# Swapping residues on a three-helix minibinder against a DUF2845 domain protein

The target is a DUF2845 domain-containing protein from Alteromonadaceae, and the sequence used here may be only one domain of it. DUF marks a domain of unknown function.

Target sequence: MRFFGFLLFFISISALATDTTRVRNVKCKGGWVTEGTSKLEVISYCGQPKFSDITSGANMVKNEDLLFVIKRKDYIISFSGGKVTHIGMIK

The binder is a 75-residue minibinder with three helices.

Starting binder sequence: SKHFKKRLKKEIEYVKNMEPSKEEAKEIEKMLIEQIKMLIYIYKKTKNPEKKKKIREETIIKIILLITFYELYLQ

Predicted starting complex, target first:
């Protein structure tokens, strides 16, 4: 994770997930996830992700895309600086 | 496609110029493998044929980059 600069040119999975359906929130067992929810809260509410993809953005801000399986549906939850910026459902 | 080939060439040049340490290379390999696993999972779950094709192309790019990276830095 300390080598974020090396991944600047790798397309994140979130860019492919523009083909997902954007949702405003998702209910996990421990609570609701919306834009602005912290990564720690997301993990607490939804458990561990099935996959994680870490990217570097401009200004060395950590960007992440985490895939969660929630109620038998697949969600990609995107983070910038440890806060949710996008929630997409895979169709 | 023209976009696929142009993008692949650009990504290969990026990999050639990375010059990571051995420890950095091991971490980058893990990240590439995780990305490939995630793409394969999404590929299997995707029903729309146009989206499925895009995911397959991205997966192929990542696999080529993993092989190129391994050959250059991890032997």
């Amino acid at each position: 994770m300390r080598f974020f600069g090396f991944l600047l040119f790798f397309i994140s999975i979130s860019a492919l997930a523009t083909d997902t359906t954007r949702v405003r929130n998702v209910k996990c067992k421990g609570g609701w996830v919306t834009e602005g929810t912290s990564k720690l809260e997301v993990i607490s509410y939804c458990g561990q992700p099935k996959f994680s993809d870490i990217t570097s953005g401009a200004n060395m801000v950590k960007n992440e895309d985490l895939l969660f399986v929630i109620k038998r549906k697949d969600y990609i939850i995107s983070f910038s600086g440890g806060k949710v910026t996008h929630i997409g459902m895979i169709k | 496609s023209k976009h696929f080939k142009k993008r692949l060439k650009k990504e290969i040049e990026y990999v050639k110029n990375m010059e990571p340490s051995k420890e950095e290379a091991k971490e980058i390999e893990k990240m590439l493998i995780e990305q490939i696993k995630m793409l394969i999972y999404i590929y299997k779950k995707t029903k729309n044929p146009e989206k499925k094709k895009k995911i397959r192309e991205e997966t192929i790019i990542k696999i080529i980059l993993l092989i190129t990276f391994y050959e250059l830095y991890l032997q």

The target's site has three parts. A greasy helix presents Phe3, Phe4, Leu7, Leu8 and Phe10. Strands add Phe51, Leu67, Val69 and Ile76, along with the acidic Asp53, Asp65 and Asp74. Loops contribute Ile11 to Leu16, Asp19, Thr20, Ile90 and Lys91. A binder therefore meets mostly nonpolar surface, dotted with negative charge.

At the start, binder helix 1 lies near the target's Phe-rich helix, with Tyr14 hydrogen-bonding to backbone there. Helix 2 runs across the middle: Gln35 bonds to target Asp53, and Tyr41 and Lys45 reach Asp74. Helix 3 sits near target Leu16 and Asp19.

All structures and outcomes below are computed; none has been measured.

Each candidate changes the incumbent, the best design so far, and replaces it only if it ranks higher.

## Candidate 1: E11K, Y14K, L65Y

This candidate makes two swaps on helix 1 and one on helix 3, and predicted affinity stays about level. The incumbent remains. Before, binder Tyr14 bonds to the backbone of target Gly5 and Phe6 and rests on Phe6 and Phe9; Lys14 keeps only Phe9. Lys11 gains a hydrogen bond to the backbone of Phe9, while Tyr65 loses Leu65's contact with Phe10. The new bond may offset some of the lost aromatic contact, but the three swaps can't be separated.

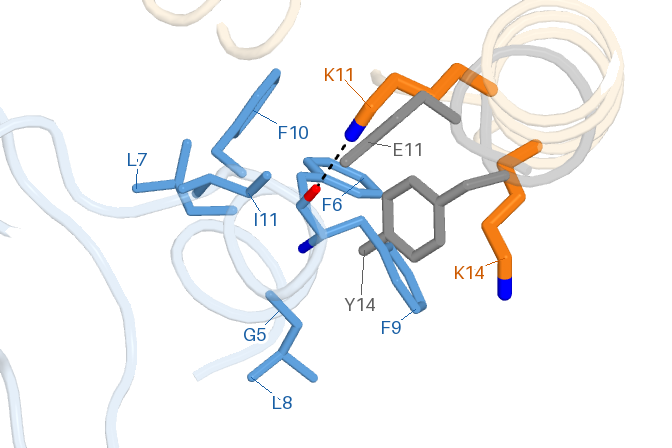
Swaps Y14K and E11K near target Phe6, Phe9 and Phe10, with old side chains in gray, new ones in orange and target residues in blue. Dashes in these pictures mark polar contacts in a single prediction; only those that persist from model to model count as bonds in the text.

## Candidate 2: E24W, Q35L, K47F

With two swaps on helix 2 and one in the loop after it, this candidate is expected to be a weaker binder, so the incumbent stays. Gln35 had hydrogen-bonded to target Asp53; Leu35 turns to Ile11 and Ile13 instead. Trp24 finds only a faint contact with Arg2, and Phe47 rests on Lys91. One plausible cost is leaving charged Asp53 without its polar partner, though any of the three swaps could be responsible.

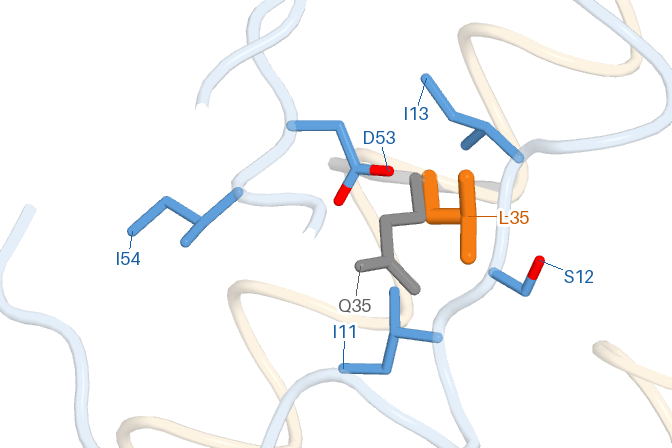
Swap Q35L beside target Ile11, Ile13 and Asp53.

## Candidate 3: P20M

Pro20 sits in the loop between helices 1 and 2, and replacing it with Met leaves the predicted strength of the complex essentially unchanged. The incumbent is kept. Pro20 only grazes target Phe6, and Met20 doesn't hold even that. Elsewhere, binder Lys51 picks up a hydrogen bond to the backbone of Thr18 as Leu65 lets go of Phe10. A position with so little contact probably has little to lose.

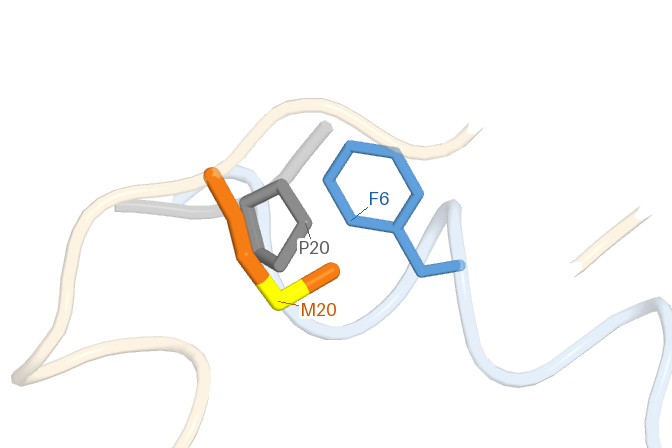
Swap P20M, with target Phe6 drawn.

## Candidate 4: E27Y, L39M

Both swaps fall on helix 2, and the modelled interface neither improves nor deteriorates noticeably. The incumbent holds. Tyr27 touches target Phe3, just as Glu27 did. Met39 moves from Ile13 to Leu16, trading one nonpolar neighbor for another. That like-for-like exchange may be why the pair makes no visible difference.

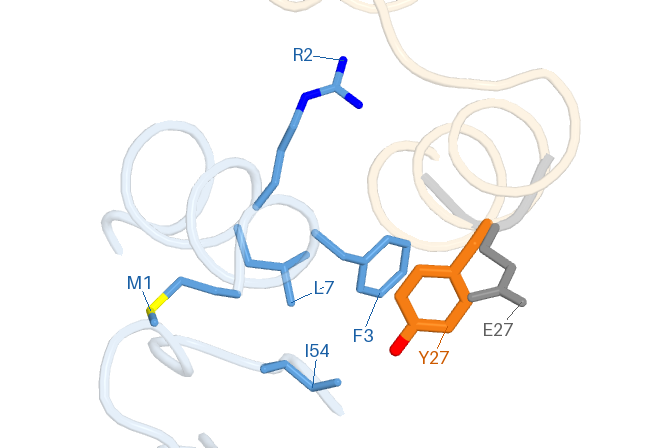
Swap E27Y near target Phe3, Leu7 and Ile54.

## Candidate 5: E11Q, E27F, I42L

One swap on helix 1 and two on helix 2 bring no meaningful change in predicted binding, and the incumbent goes on unaltered. Gln11 gives up Glu11's contacts with target Phe9 and Phe10. Phe27 drifts from Phe3 to a light touch on Ile54. Leu42 still sits against Leu67, as Ile42 did, which fits two nonpolar side chains of equal size. The set doesn't show whether small effects cancel.

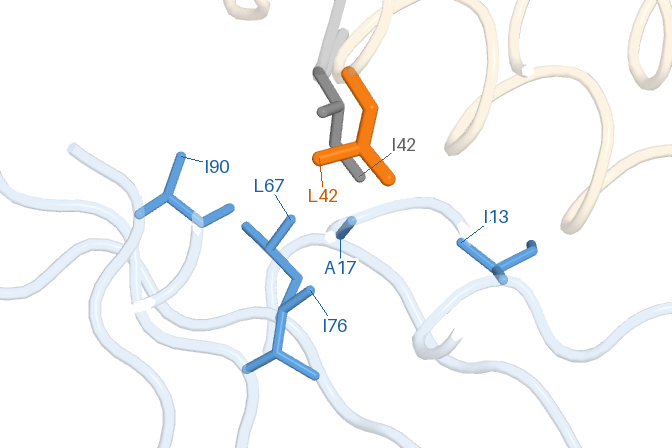
Swap I42L beside target Leu67, Ile76 and Ile90.

## Candidate 6: K10M

Met replaces Lys10 on helix 1, and the complex is predicted to be about as stable as before. The incumbent stays in place. Lys10 lies against target Phe9, whereas Met10 makes no lasting contact; Arg7 also loses Ile11. Since the ranking survives both losses, this edge of helix 1 seems to contribute little in the model.

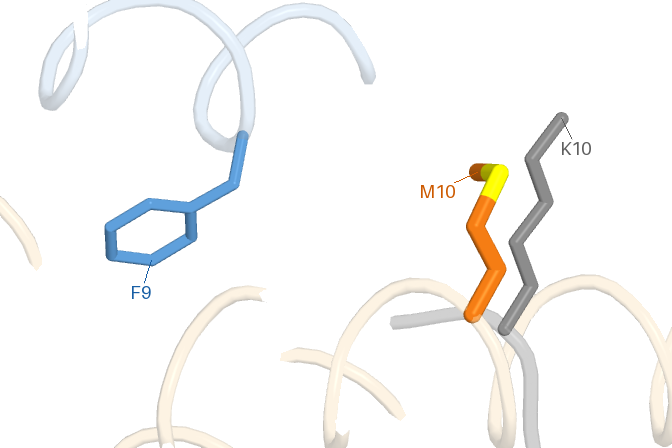
Swap K10M next to target Phe9.

## Candidate 7: Y41W

This swap trades one aromatic for a larger one in the middle of the helix 2 interface, and expected binding strength holds steady. The incumbent is not replaced. Tyr41 touches target Lys50, Phe51, Leu67 and Asp74, and hydrogen-bonds to Asp74. Trp41 does all of the same. Both side chains pair a flat aromatic surface with a polar group, which probably explains why they are interchangeable here.

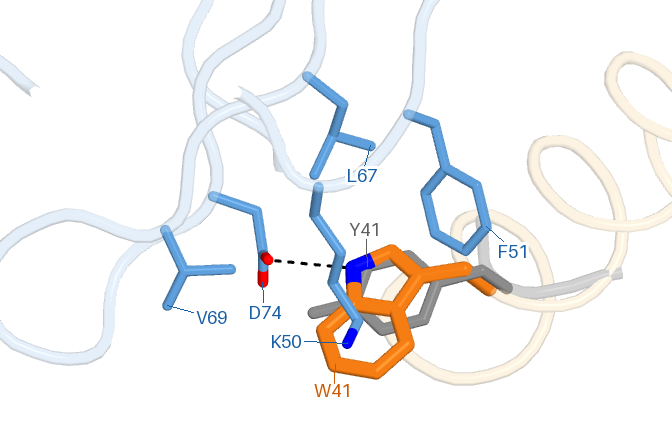
Swap Y41W among target Lys50, Phe51, Leu67 and Asp74.

## Candidate 8: I28V, E58K

With one swap on helix 2 and one on helix 3, this candidate is predicted to boost binding, and it becomes the new incumbent. Val28 loses Ile28's contact with target Phe6. At position 58, Glu had rested on Leu16; Lys58 instead forms a salt bridge with Asp19 and a hydrogen bond to the backbone of Ala15. Replacing a negative charge with a positive one near Asp19 is the likelier source of the gain, but the two swaps were not tested apart.

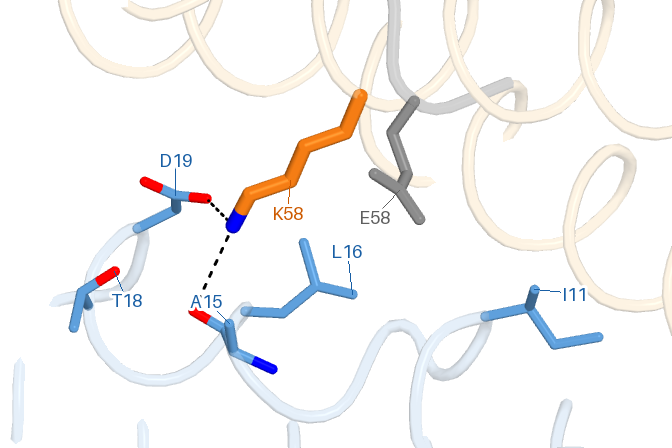
Swap E58K near target Ala15, Leu16 and Asp19.

## Candidate 9: K62R

Here Arg takes the place of Lys62 on helix 3, and predicted affinity barely moves. The incumbent from candidate 8 stays. Lys62 hydrogen-bonds to the backbone of target Ile11 and lies against its side chain; Arg62 keeps the bond but not the side-chain contact. Both residues are long and positively charged, so the similar result is unsurprising.

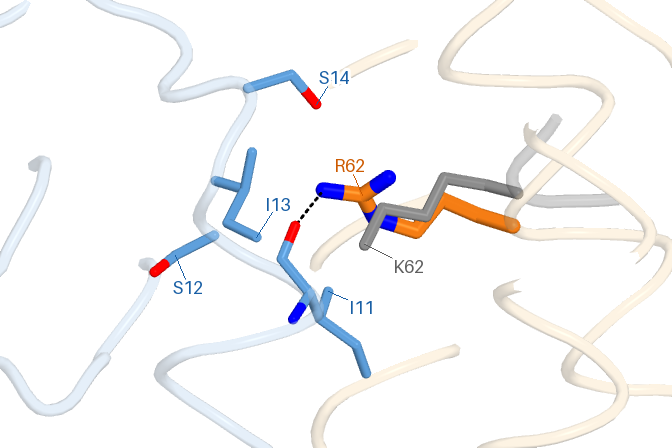
Swap K62R near target Ile11, Ser12 and Ile13.

## Candidate 10: N17Y, I42L, K58E

This candidate changes helices 1 and 2 and returns position 58 to Glu. It is predicted to destabilize the complex, so the incumbent remains. Glu58 goes back to Leu16, giving up the salt bridge with target Asp19. Leu42 only skims Leu67, Ile76 and Ile90, where Ile42 had settled firmly, and Tyr17 finds no partner. The whole pose also shifts. Loss of the favorable charge pair fits the decline, yet the swaps arrive together and share the blame.

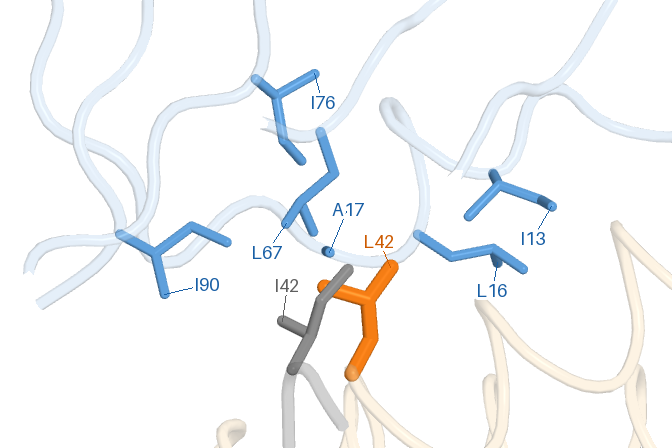
Swap I42L near target Leu67, Ile76 and Ile90.

## Candidate 11: K51F

A single swap at the start of helix 3 puts Phe where Lys51 was, and the modelled interface improves. This is the new incumbent. Lys51 contacts target Asp19 and hydrogen-bonds to Thr21 and to the backbone of Thr20. Phe51 gives up those bonds and lies against Leu16, Asp19 and Thr20. Binder Lys58 loses its salt bridge with Asp19 as well, so the gain comes despite fewer polar contacts. Added nonpolar surface against Leu16 may help, though the contacts alone don't settle it.

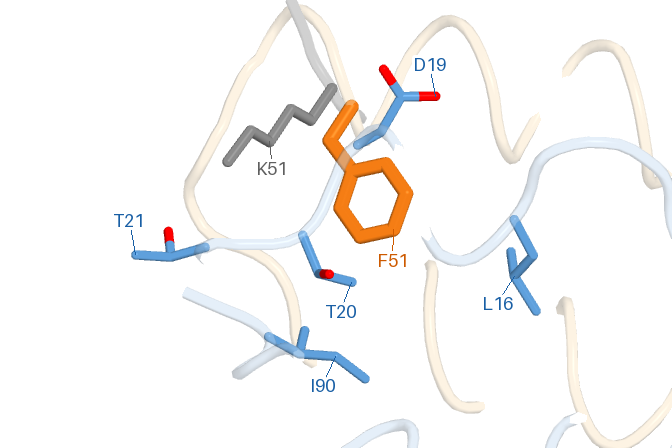
Swap K51F beside target Leu16, Asp19 and Thr20.

## Candidate 12: M31K, R56L, F69N

One swap on helix 2 joins two on helix 3, and the result is expected to be a stronger binder. It takes over as the incumbent. Met31 had no lasting target contact; Lys31 lies along Leu8 and Ile11 and forms a salt bridge with Asp53. Neither position 56 nor position 69 touches the target before or after. The new charge pair at Asp53 is a reasonable explanation, but the other two swaps could still matter indirectly.

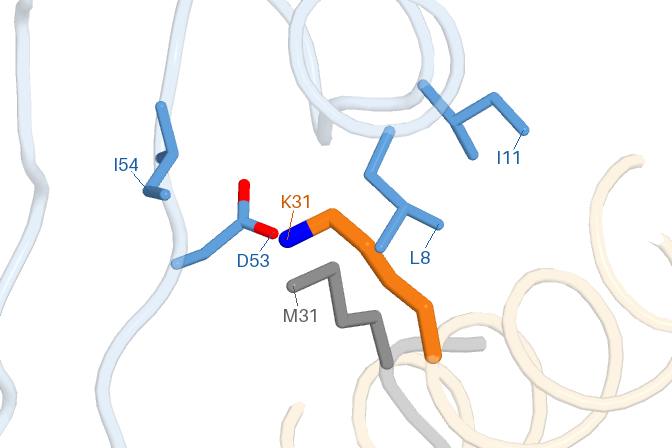
Swap M31K near target Leu8, Ile11 and Asp53.

## Candidate 13: T46Q

Thr46 sits in the loop between helices 2 and 3, and exchanging it for Gln is predicted to diminish binding severely. The incumbent stays. Thr46 hydrogen-bonds to the backbone of target Lys91. Gln46 loses that bond and rests on Asp19, while the pose shifts and several helix 2 contacts rearrange. The longer side chain may simply be too big for this spot.

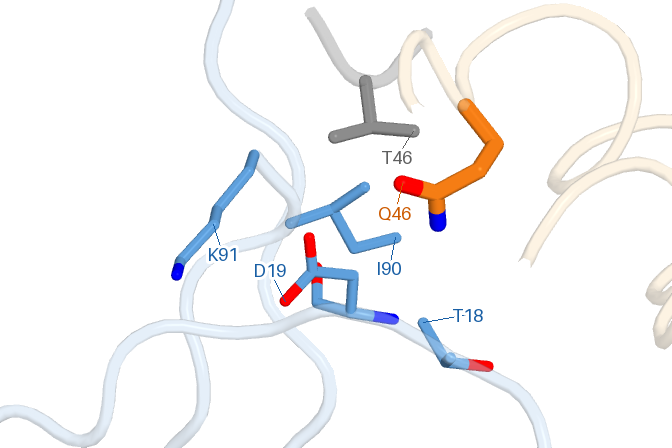
Swap T46Q near target Asp19, Ile90 and Lys91.

## Candidate 14: T46S

The same loop position now receives Ser, and predicted binding is much the same as before. The incumbent is retained. Ser46 keeps Thr46's hydrogen bond to the backbone of target Lys91, and binder Lys58 regains its salt bridge with Asp19. Ser shares Thr's hydroxyl and is no larger, which probably lets it fit where Gln does not.

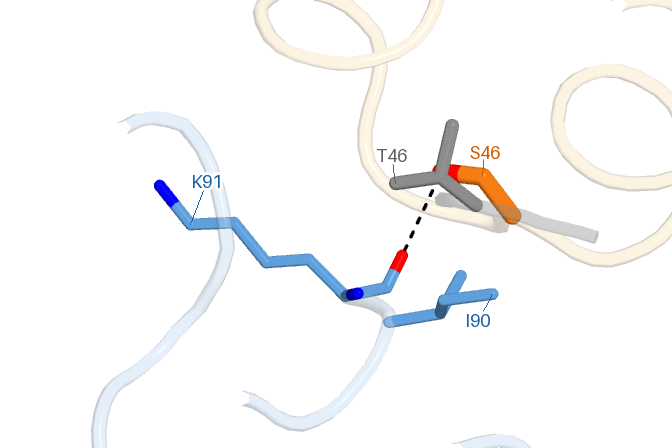
Swap T46S near target Ile90 and Lys91.

## Candidate 15: K31R, F51R

These swaps place Arg on helix 2 and at the start of helix 3, and the predicted stability of the complex hardly changes. The incumbent carries on. Arg31 exchanges the salt bridge with target Asp53 for hydrogen bonds to the backbone of Leu8, Ile11 and Ile54. Arg51 still touches Asp19 and Thr20, and adds bonds to Thr21 and to the backbone of Thr20. Thr46 loses its bond to Lys91 here without a drop in rank, so that bond alone cannot account for candidate 13. New polar contacts may balance the old ones.

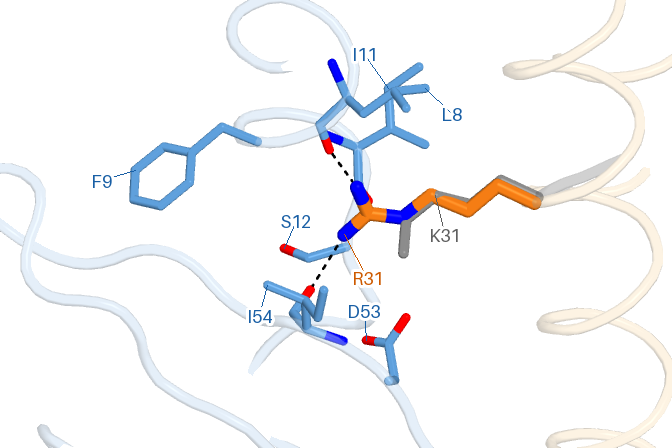
Swap K31R near target Leu8, Ile11, Asp53 and Ile54.

## Candidate 16: N17Y, K31M, I42L

This candidate alters helix 1 once and helix 2 twice, and predicted affinity falls steeply. The incumbent is unchanged. The model no longer settles on a trustworthy placement, so there are no new contacts to interpret. What is at risk is visible in the incumbent: Lys31's salt bridge with target Asp53, and Ile42's contacts with Leu16, Leu67 and Ile90. Losing the positive charge at 31 may contribute, but its share can't be isolated.

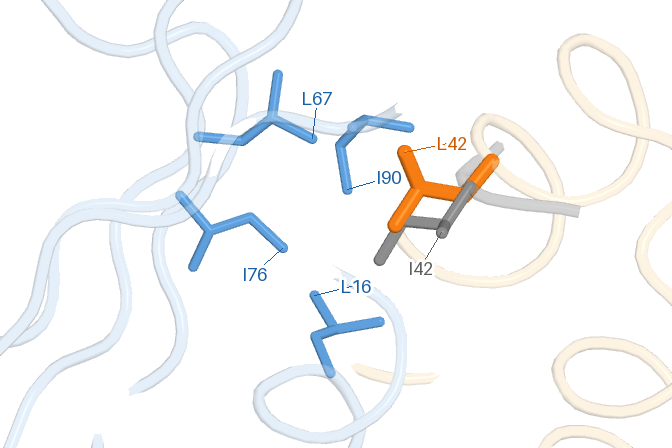
Swap I42L near target Leu16, Leu67 and Ile90.

## Candidate 17: Q35N

Asn stands in for Gln35 in the middle of helix 2, and the candidate is expected to bind about as well as the incumbent, which stays. Gln35 hydrogen-bonds to target Asp53 and to the backbone of Ile11, and touches Ile13. The shorter Asn35 drops the Ile11 bond but keeps the other two contacts. Preserving a polar partner for Asp53 may be enough.

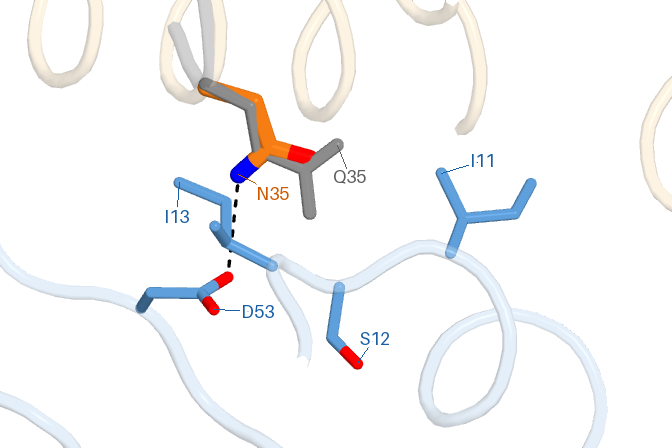
Swap Q35N near target Ile11, Ile13 and Asp53.

## Candidate 18: K54R

On helix 3, Arg replaces Lys54, and there is no real shift in predicted binding. The incumbent stands. Lys54 forms a salt bridge with target Asp19 and rests against it; Arg54 does both as well. With the positive charge preserved, an even result makes sense.

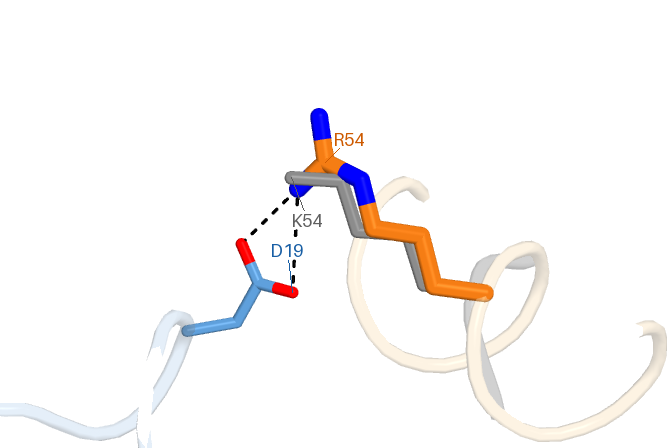
Swap K54R beside target Asp19.

## The design that remains

The best design is the one from candidate 12. It carries I28V, M31K, K51F, R56L, E58K and F69N, and is predicted to be a far stronger binder than the start.

Final binder sequence: SKHFKKRLKKEIEYVKNMEPSKEEAKEVEKKLIEQIKMLIYIYKKTKNPEFKKKILEKTIIKIILLITNYELYLQ

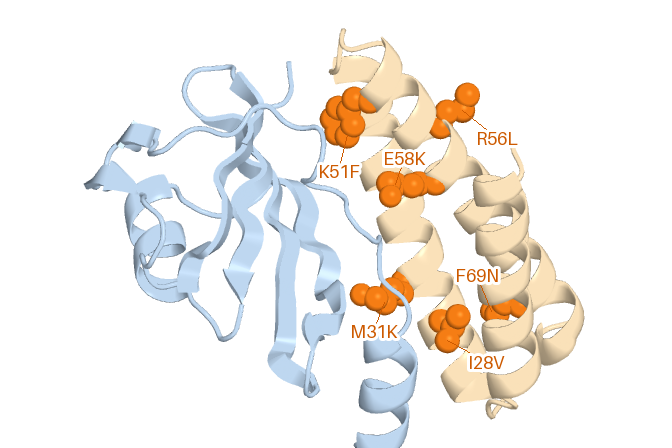
The whole final complex, with the target in pale blue, the binder in pale orange and the side chains that differ from the start as orange spheres.

## What this target wants from a binder

The predictions favor positive charge near the target's acidic residues. Near Asp19, Lys58 appears in a gain and its reversal to Glu in a loss, though always with other swaps; at position 54, Lys and Arg serve equally. Near Asp53, Lys31 follows the same pattern against Met, again never alone, and Arg31 seems tolerated. Position 35 accepts Gln or Asn, while Leu appears only in a weaker set.

Aromatic and nonpolar side chains suit the flatter ground. Position 41 takes Tyr or Trp across target Phe51 and Leu67. Position 51 prefers Phe to Lys, the clearest single-swap gain, although Arg held level when paired with K31R. Ile42 is a sensible default against Leu67 and Ile90: Leu is harmless in one set but present in two losing ones, both with N17Y.

The loop at position 46 needs a small hydroxyl side chain, Thr or Ser, and Gln is the clearest thing to avoid. Positions 10 and 20 look forgiving, and Lys or Arg works at 62. The strongest predicted interface thus combines nonpolar contact with positive charges set opposite Asp19, Asp53 and Asp74.